Interviewer: The target is a bacterial acyltransferase, with this sequence: MPPNPYNAHARITGEPVIGEGTWIGAFTVLDGGGGLLRIGDGCDIAAGAQIYTHSSMRRCVSGRAYGAVDREAVSIGNHVFVGPHVTIMPGVSVGDSAAILAGSVVTRDVAARSLVAGVPARPIGHLDIDGAEVRVVYHRAEQDPGTAV

The starting minibinder is: GEEEEEEEDEDEEEDEEEANEEVEMYIELLEDAMKVENADILNILIRSTEVMLGMYEQQGFYIENYDKAQKAIEAAKKEAEKLEAEEAAEEQ

Here is the predicted structure of the unmutated complex.
């Protein structure tokens, strides 16, 4: 029997493309039934993470006057860390070697080697990666938009 | 209704080991972030760490360094409060 990279308690729908060596934690939701869900090689999808490729919000709140379910792809690169209880919304792309910390809600693209956190998630630093050495470089205080015109 | 669950064995041990490695990582993230004088980042990391610990506790995982993680959270909260107080004083 081949190794099962998928957790017995993961809910995987549709046919997501999941790369080699990617770890899928318990109680995760991998929605490949809406738009295409692609997850690269060597990722960690931690327990309780939820990745959506569809939304029925417009259909619901319009009383089905808007009759369709919105569908958008999600793309996750290689060696991405998706922390526990992270939510990734439809249409998001996550670059290689990014890290998304626990409890974050990702509504925008995440650059490669970015460290993001929060609701909504935002960059709080980046990762300097040299072989086995990984260094987190945090942003200092968030720049006030008023310092630029 | 929910019937019989599949018997779990090595998956649960692997999930618990991963959880413990993640807790160690968050402790290091908090300790490093306290050096940066950014209350906003500390508050974000504190929330992430608390969410993670709460979720793992709800799942019944044994977290070896739970007390160490709680101490790191307490230290980060004190630092964030200090930084916020300094910001308020400077604005006056």
């Amino acid at each position: 029997m081949p190794p099962n990279p998928y957790n017995a308690h993961a809910r995987i729908t549709g046919e997501p493309v999941i790369g080699e060596g990617t770890w899928i934690g318990a109680f995760t939701v991998l929605d490949g039934g809406g738009g295409l869900l692609r997850i690269g090689d060597g990722c960690d999808i931690a327990a309780g993470a939820q990745i959506y490729t569809h939304s029925s919000m417009r259909r619901c709140v319009s009383g089905r006057a808007y009759g369709a379910v919105d569908r958008e792809a999600v793309s996750i690169g290689n060696h991405v860390f998706v922390g526990p209880h992270v939510t990734i919304m439809p249409g998001v792309s996550v670059g290689d070697s990014a890290a998304i910390l626990a409890g974050s809600v990702v509504t925008r693209d995440v650059a490669a080697r970015s460290l993001v956190a929060g609701v909504p998630a935002r960059p709080i630093g980046h990762l300097d990666i040299d072989g086995a050495e990984v260094r987190v470089v945090y942003h200092r205080a968030e720049q006030d938009p008023g310092t630029a015109v | 209704g929910e019937e019989e669950e599949e018997e779990e064995d090595e998956d649960e041990e692997e999930d618990e080991e991963e959880a413990n490695e993640e807790v160690e990582m968050y402790i290091e993230l908090l300790e490093d972030a306290m050096k940066v004088e950014n209350a906003d980042i500390l508050n974000i990391l504190i929330r992430s760490t608390e969410v993670m610990l709460g979720m793992y506790e709800q799942q019944g995982f044994y977290i070896e360094n739970y007390d160490k993680a709680q101490k790191a959270i307490e230290a980060a909260k004190k630092e964030a409060e200090k930084l916020e107080a300094e910001e308020a004083a400077e604005e006056q």

Designer: All structures and binding outcomes here are predictions, with no measurements behind them.

Interviewer: Is the Glu8→Tyr, Ile41→Ala variant a stronger or weaker binder than the start?

Designer: Weaker, by prediction. Binder position 8 has no steady contact either way. Ile41 rests against the target's Ile124, Tyr138 and His139, while alanine reaches only Ile124, so lost hydrophobic packing is the likely cost. The start remains the parent, the design that receives the next mutations.

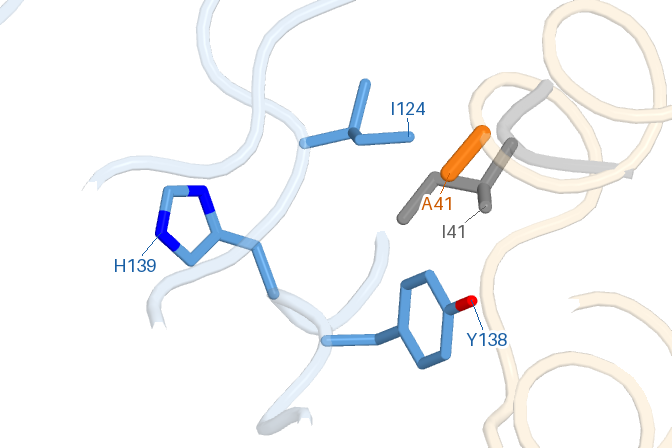
Ile41→Ala beside target Ile124, Tyr138 and His139, with the old side chain gray, the new one orange and target residues blue. These views use one predicted model apiece and draw its polar contacts as dashes; only those that persist from model to model count as bonds in the text.

Interviewer: Tell me what Leu29→Glu, Ala33→Met and Gln59→Leu do to affinity.

Designer: They lower predicted affinity sharply. No reliable pose emerges, so the new contacts are unknown. Leu29 lies against target Leu101 and Val136, a greasy patch that probably suits a carboxylate poorly, but the other mutations may contribute.

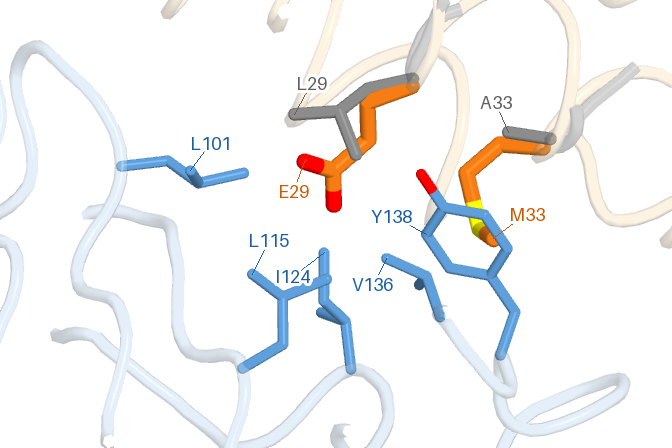
Leu29→Glu and Ala33→Met, overlaid on the parent's pose near target Leu101, Val136 and Tyr138.

Interviewer: With Ala33→Phe and Met52→Ile, would the binder lose grip?

Designer: Yes, its modelled grip loosens greatly, and its placement becomes uncertain. In the parent, Ala33 meets target Tyr138 and Met52 meets target Pro84. A bulky ring or a branched side chain might fit those spots badly.

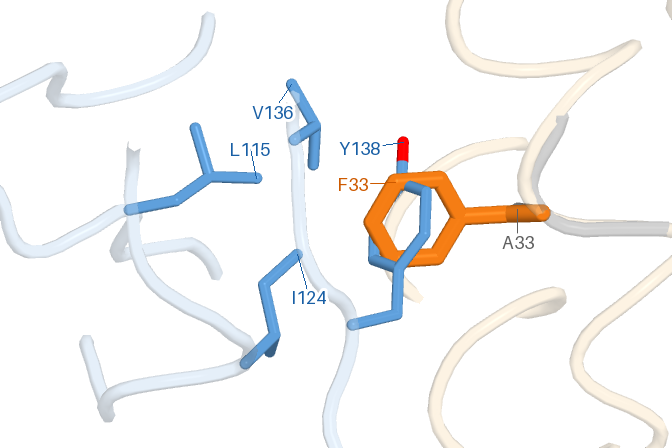
Ala33→Phe, overlaid on the parent's pose near target Val136 and Tyr138.

Interviewer: Do Glu6→Gln and Tyr56→Ser leave affinity intact?

Designer: Yes, predicted affinity is about the same, and the parent stays. Neither residue at binder position 6 steadily touches the target. Serine gives up the tyrosine's contact with target Pro84, suggesting that this contact is dispensable.

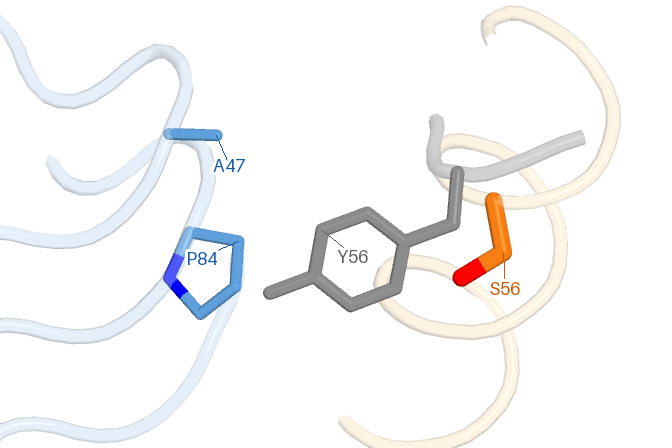
Tyr56→Ser beside target Ala47 and Pro84.

Interviewer: Could Glu8→Arg and Val36→Leu boost binding?

Designer: No, they are expected to reduce it. Arg8 finds no steady partner. In the binder's loop, leucine keeps valine's contact with target Tyr138, but nearby Asn38 loses target Ala141. The longer side chain may disturb the loop.

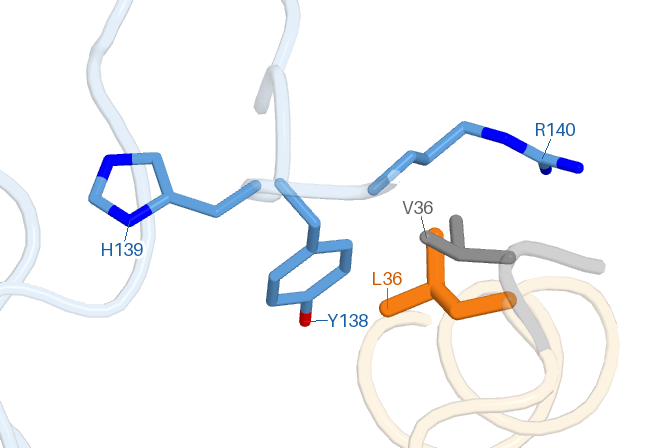
Val36→Leu beside target Tyr138, His139 and Arg140.

Interviewer: Is the Glu8→Asp, Glu22→Asp, Leu29→Met variant stronger or weaker than the parent?

Designer: Neither, it is predicted to be on par and isn't kept. Asp8 reaches target His9, while the shorter Asp22 keeps target Phe81 but loses Pro84. Met29 trades target Val136 for Leu115, retaining Leu101 and its backbone hydrogen bond to Tyr138. Another flexible hydrophobic residue seems acceptable there.

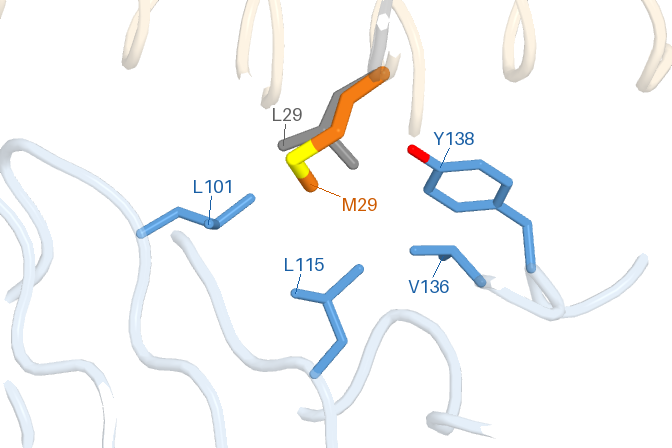
Leu29→Met among target Leu101, Leu115, Val136 and Tyr138.

Interviewer: What do Ala33→Met and Gln59→Phe do to affinity?

Designer: They lower it, as computed. Phe59 keeps target Phe27 and adds Ala47 and Gly48. Met33 still touches target Tyr138, but binder Ile41 loses that ring, so methionine may be crowding out a useful contact.

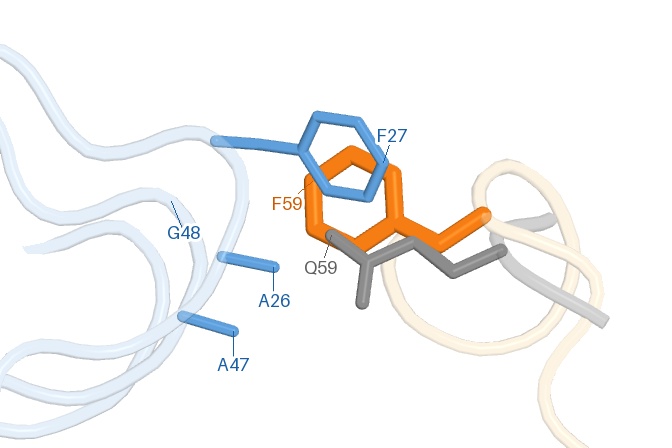
Gln59→Phe beside target Phe27, Ala47 and Gly48.

Interviewer: Would Met25→Val with Ser48→Phe loosen the binder's grip?

Designer: Yes, severely in the prediction, which yields no trustworthy pose. Met25 normally covers target Phe81, and Ser48, on the second helix, hydrogen-bonds to the backbone of target Ala102. Phenylalanine cannot make that bond and probably lacks room, though valine may also hurt.

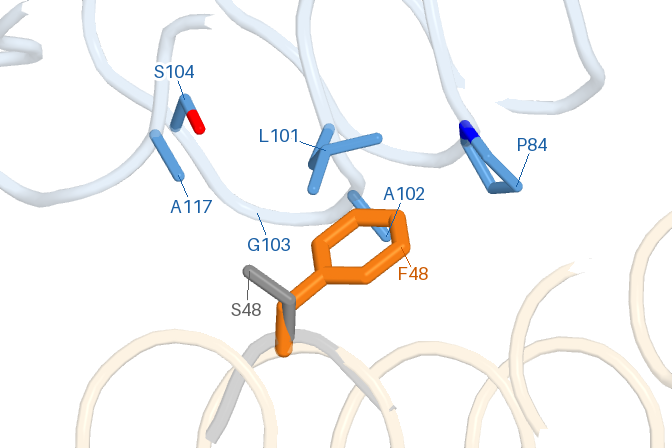
Ser48→Phe, overlaid on the parent's pose near target Leu101, Ala102 and Gly103.

Interviewer: Is affinity intact after Tyr26→Trp, Val36→Gln and Gln59→Ile?

Designer: No, predicted affinity drops steeply. Gln36 and Ile59 retain target Tyr138 and Phe27, respectively. Trp26 still lies against target Leu101 and Ala102 but loses tyrosine's hydrogen bond to the Ala102 backbone. Binder Leu29 also loses target Leu101 and its bond to Tyr138, so the larger ring may unsettle the first helix.

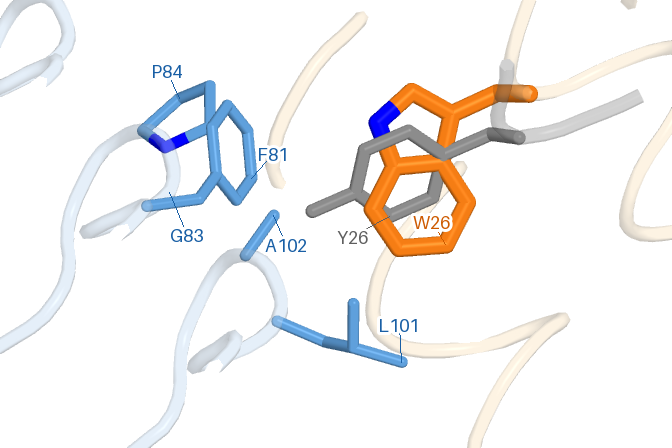
Tyr26→Trp beside target Phe81, Leu101 and Ala102.

Interviewer: Could Glu14→Ala and Glu18→His boost binding?

Designer: Yes, they are predicted to, and this becomes the parent. Both first-helix positions keep touching target Trp23. Glu18 sits close to target Asp44, negative against negative, whereas histidine hydrogen-bonds to it. Replacing repulsion with a bond is the plausible gain, although alanine's share can't be separated.

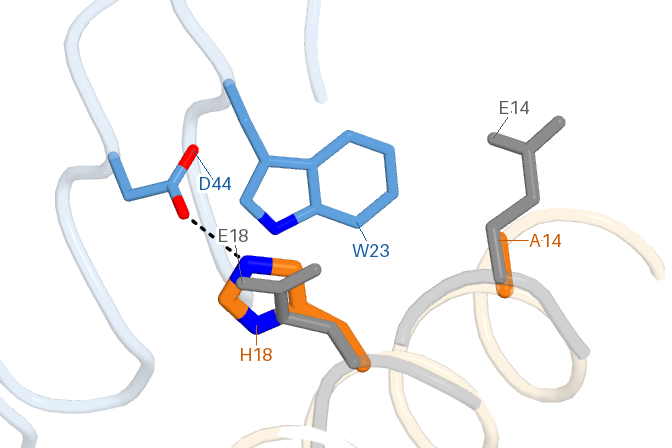
Glu18→His and Glu14→Ala beside target Trp23 and Asp44.

Interviewer: Is the Asp15→Leu, Ser48→Thr, Gln59→Phe variant stronger or weaker than this parent?

Designer: Far weaker, as modelled. Leu15 gains target Trp23 but forfeits aspartate's hydrogen bond to Asn7. Thr48 touches target Leu101 and Ala102 without serine's bond to the backbone, and Phe59 adds target Ala47. The extra packing apparently cannot repay the lost polar contacts.

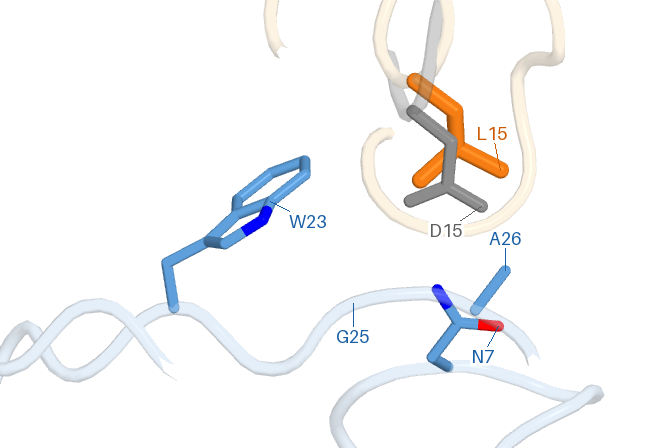
Asp15→Leu beside target Asn7, Trp23 and Ala26.

Interviewer: Tell me what Asp15→Leu does to affinity when paired with Leu29→Glu.

Designer: The pair lowers computed affinity greatly. The bond to target Asn7 disappears again, as does binder Asp11's bond to the backbone of target Ala8. Glu29 gains target Val136 and another hydrogen bond to Tyr138 but leaves Leu101. Putting a charge on that nonpolar surface may add to the cost.

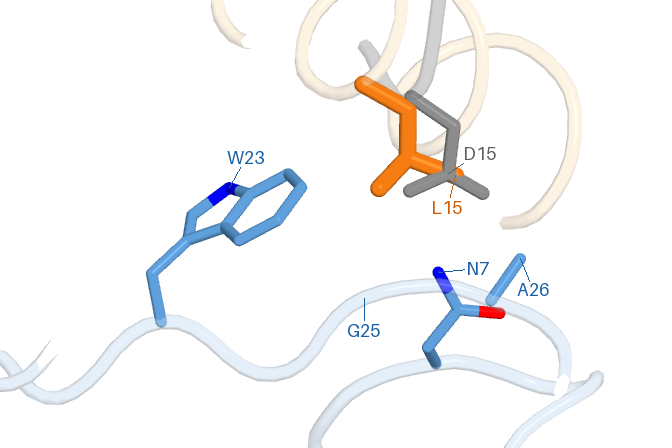
Asp15→Leu near target Asn7, Trp23, Gly25 and Ala26.

Interviewer: Would an Ala33→Val, Ile44→Leu variant lose grip?

Designer: Yes, its expected grip is much looser. The binder shifts: Leu44 meets target Gly103, Gly118 and Val119 instead of Ala117, and binder His18 loses its bond to target Asp44. Val33 still touches target Tyr138, and its extra bulk might drive the shift, but neither mutation is tested alone.

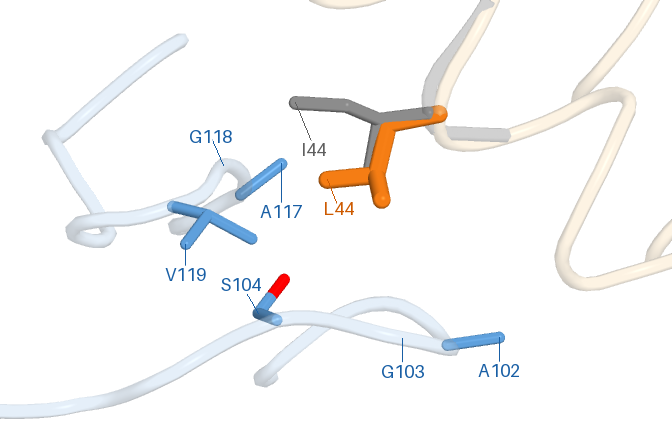
Ile44→Leu near target Gly103, Ala117, Gly118 and Val119, with the parent overlaid on the new pose.

Interviewer: Do Glu8→Ala, Asn38→Asp and Ser48→Tyr leave affinity intact?

Designer: No, predicted affinity plunges, and no dependable pose remains. All three parent residues make hydrogen bonds: Glu8 to target His9, Asn38 to the backbone of target His139 and Arg140, and Ser48 to that of target Ala102. Aspartate lacks asparagine's donor group, and tyrosine is probably too large.

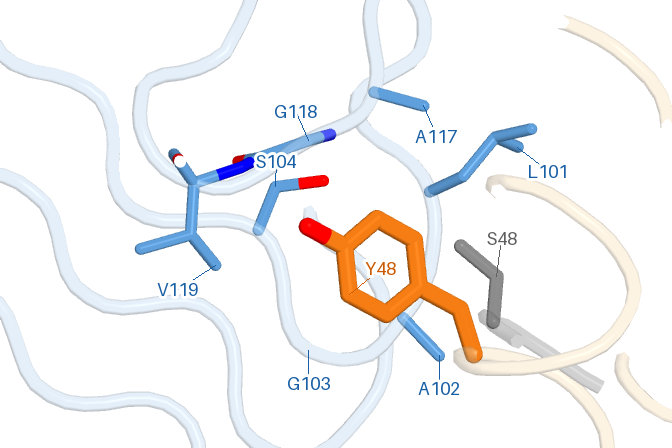
Ser48→Tyr near target Leu101, Ala102 and Gly103.

Interviewer: Could Ile44→Leu, Leu45→Val and Met55→Leu boost binding?

Designer: Yes, predicted binding improves, and all three carry forward. Leu44 stays on target Ala117 this time, which casts more suspicion on Ala33→Val. Val45 keeps target Tyr138 but loses Ile124, and Leu55 retains target Ala47, Pro84 and His85. Binder Leu29 gains target Val136, and binder Ser48 gains target Leu101. The helices may seat better, but the contacts don't clearly explain the gain.

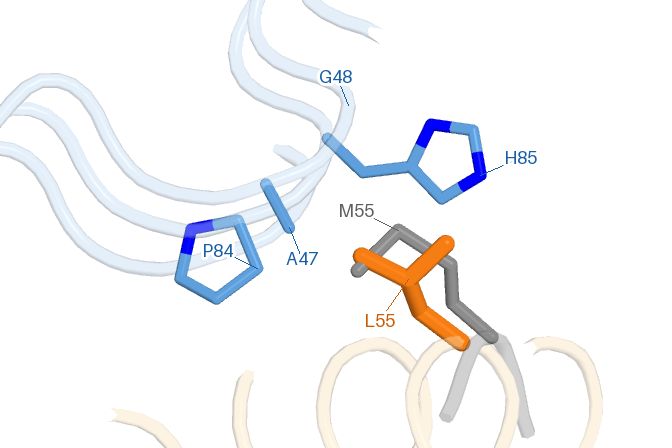
Met55→Leu beside target Ala47, Pro84 and His85.

Interviewer: Is the Asp11→Gln, Phe61→Trp variant stronger or weaker than that parent?

Designer: Stronger, by prediction, so both are kept. Asp11 only grazes the target, whereas glutamine settles against target Asn7. Phe61, in a binder loop, has no steady contact, while the larger tryptophan reaches target Ala26 and Ala47. Either could outweigh binder Leu55's loss of target Pro84.

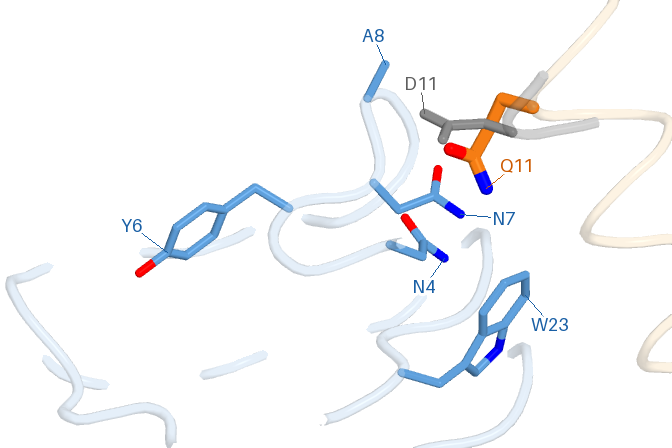
Asp11→Gln beside target Tyr6, Asn7 and Ala8.

Interviewer: Which design is best overall?

Designer: That one, predicted to bind far better than the start. It carries Asp11→Gln, Glu14→Ala, Glu18→His, Ile44→Leu, Leu45→Val, Met55→Leu and Phe61→Trp.

Its sequence is: GEEEEEEEDEQEEADEEHANEEVEMYIELLEDAMKVENADILNLVIRSTEVMLGLYEQQGWYIENYDKAQKAIEAAKKEAEKLEAEEAAEEQ

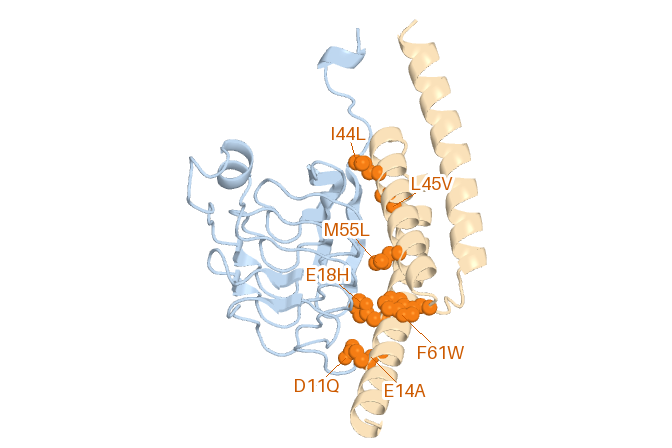
The final complex, with the target pale blue, the binder pale orange and side chains that differ from the start as orange spheres.

Interviewer: What does this target want from a binder?

Designer: Since the mutations come in groups, each preference is an inference. The predictions favor hydrophobic side chains facing the target's Leu101, Ile124, Val136 and Tyr138: leucine or methionine at binder position 29, isoleucine at 41 and valine at 36 and 45, with a small alanine at 33.

They also favor hydrogen bonds from binder Tyr26 and Ser48 to the target's Ala102 backbone, from Asn38 to the target's His139 backbone, from Asp15 to target Asn7, and from His18 to target Asp44. Binder Leu55 and Trp61 cover the nonpolar surface around target Ala47, and binder Gln11 adds contact with target Asn7.

They disfavor extra bulk at binder positions 33 and 48, negative charge at 18 and 29, and giving up a hydrogen bond just to add packing.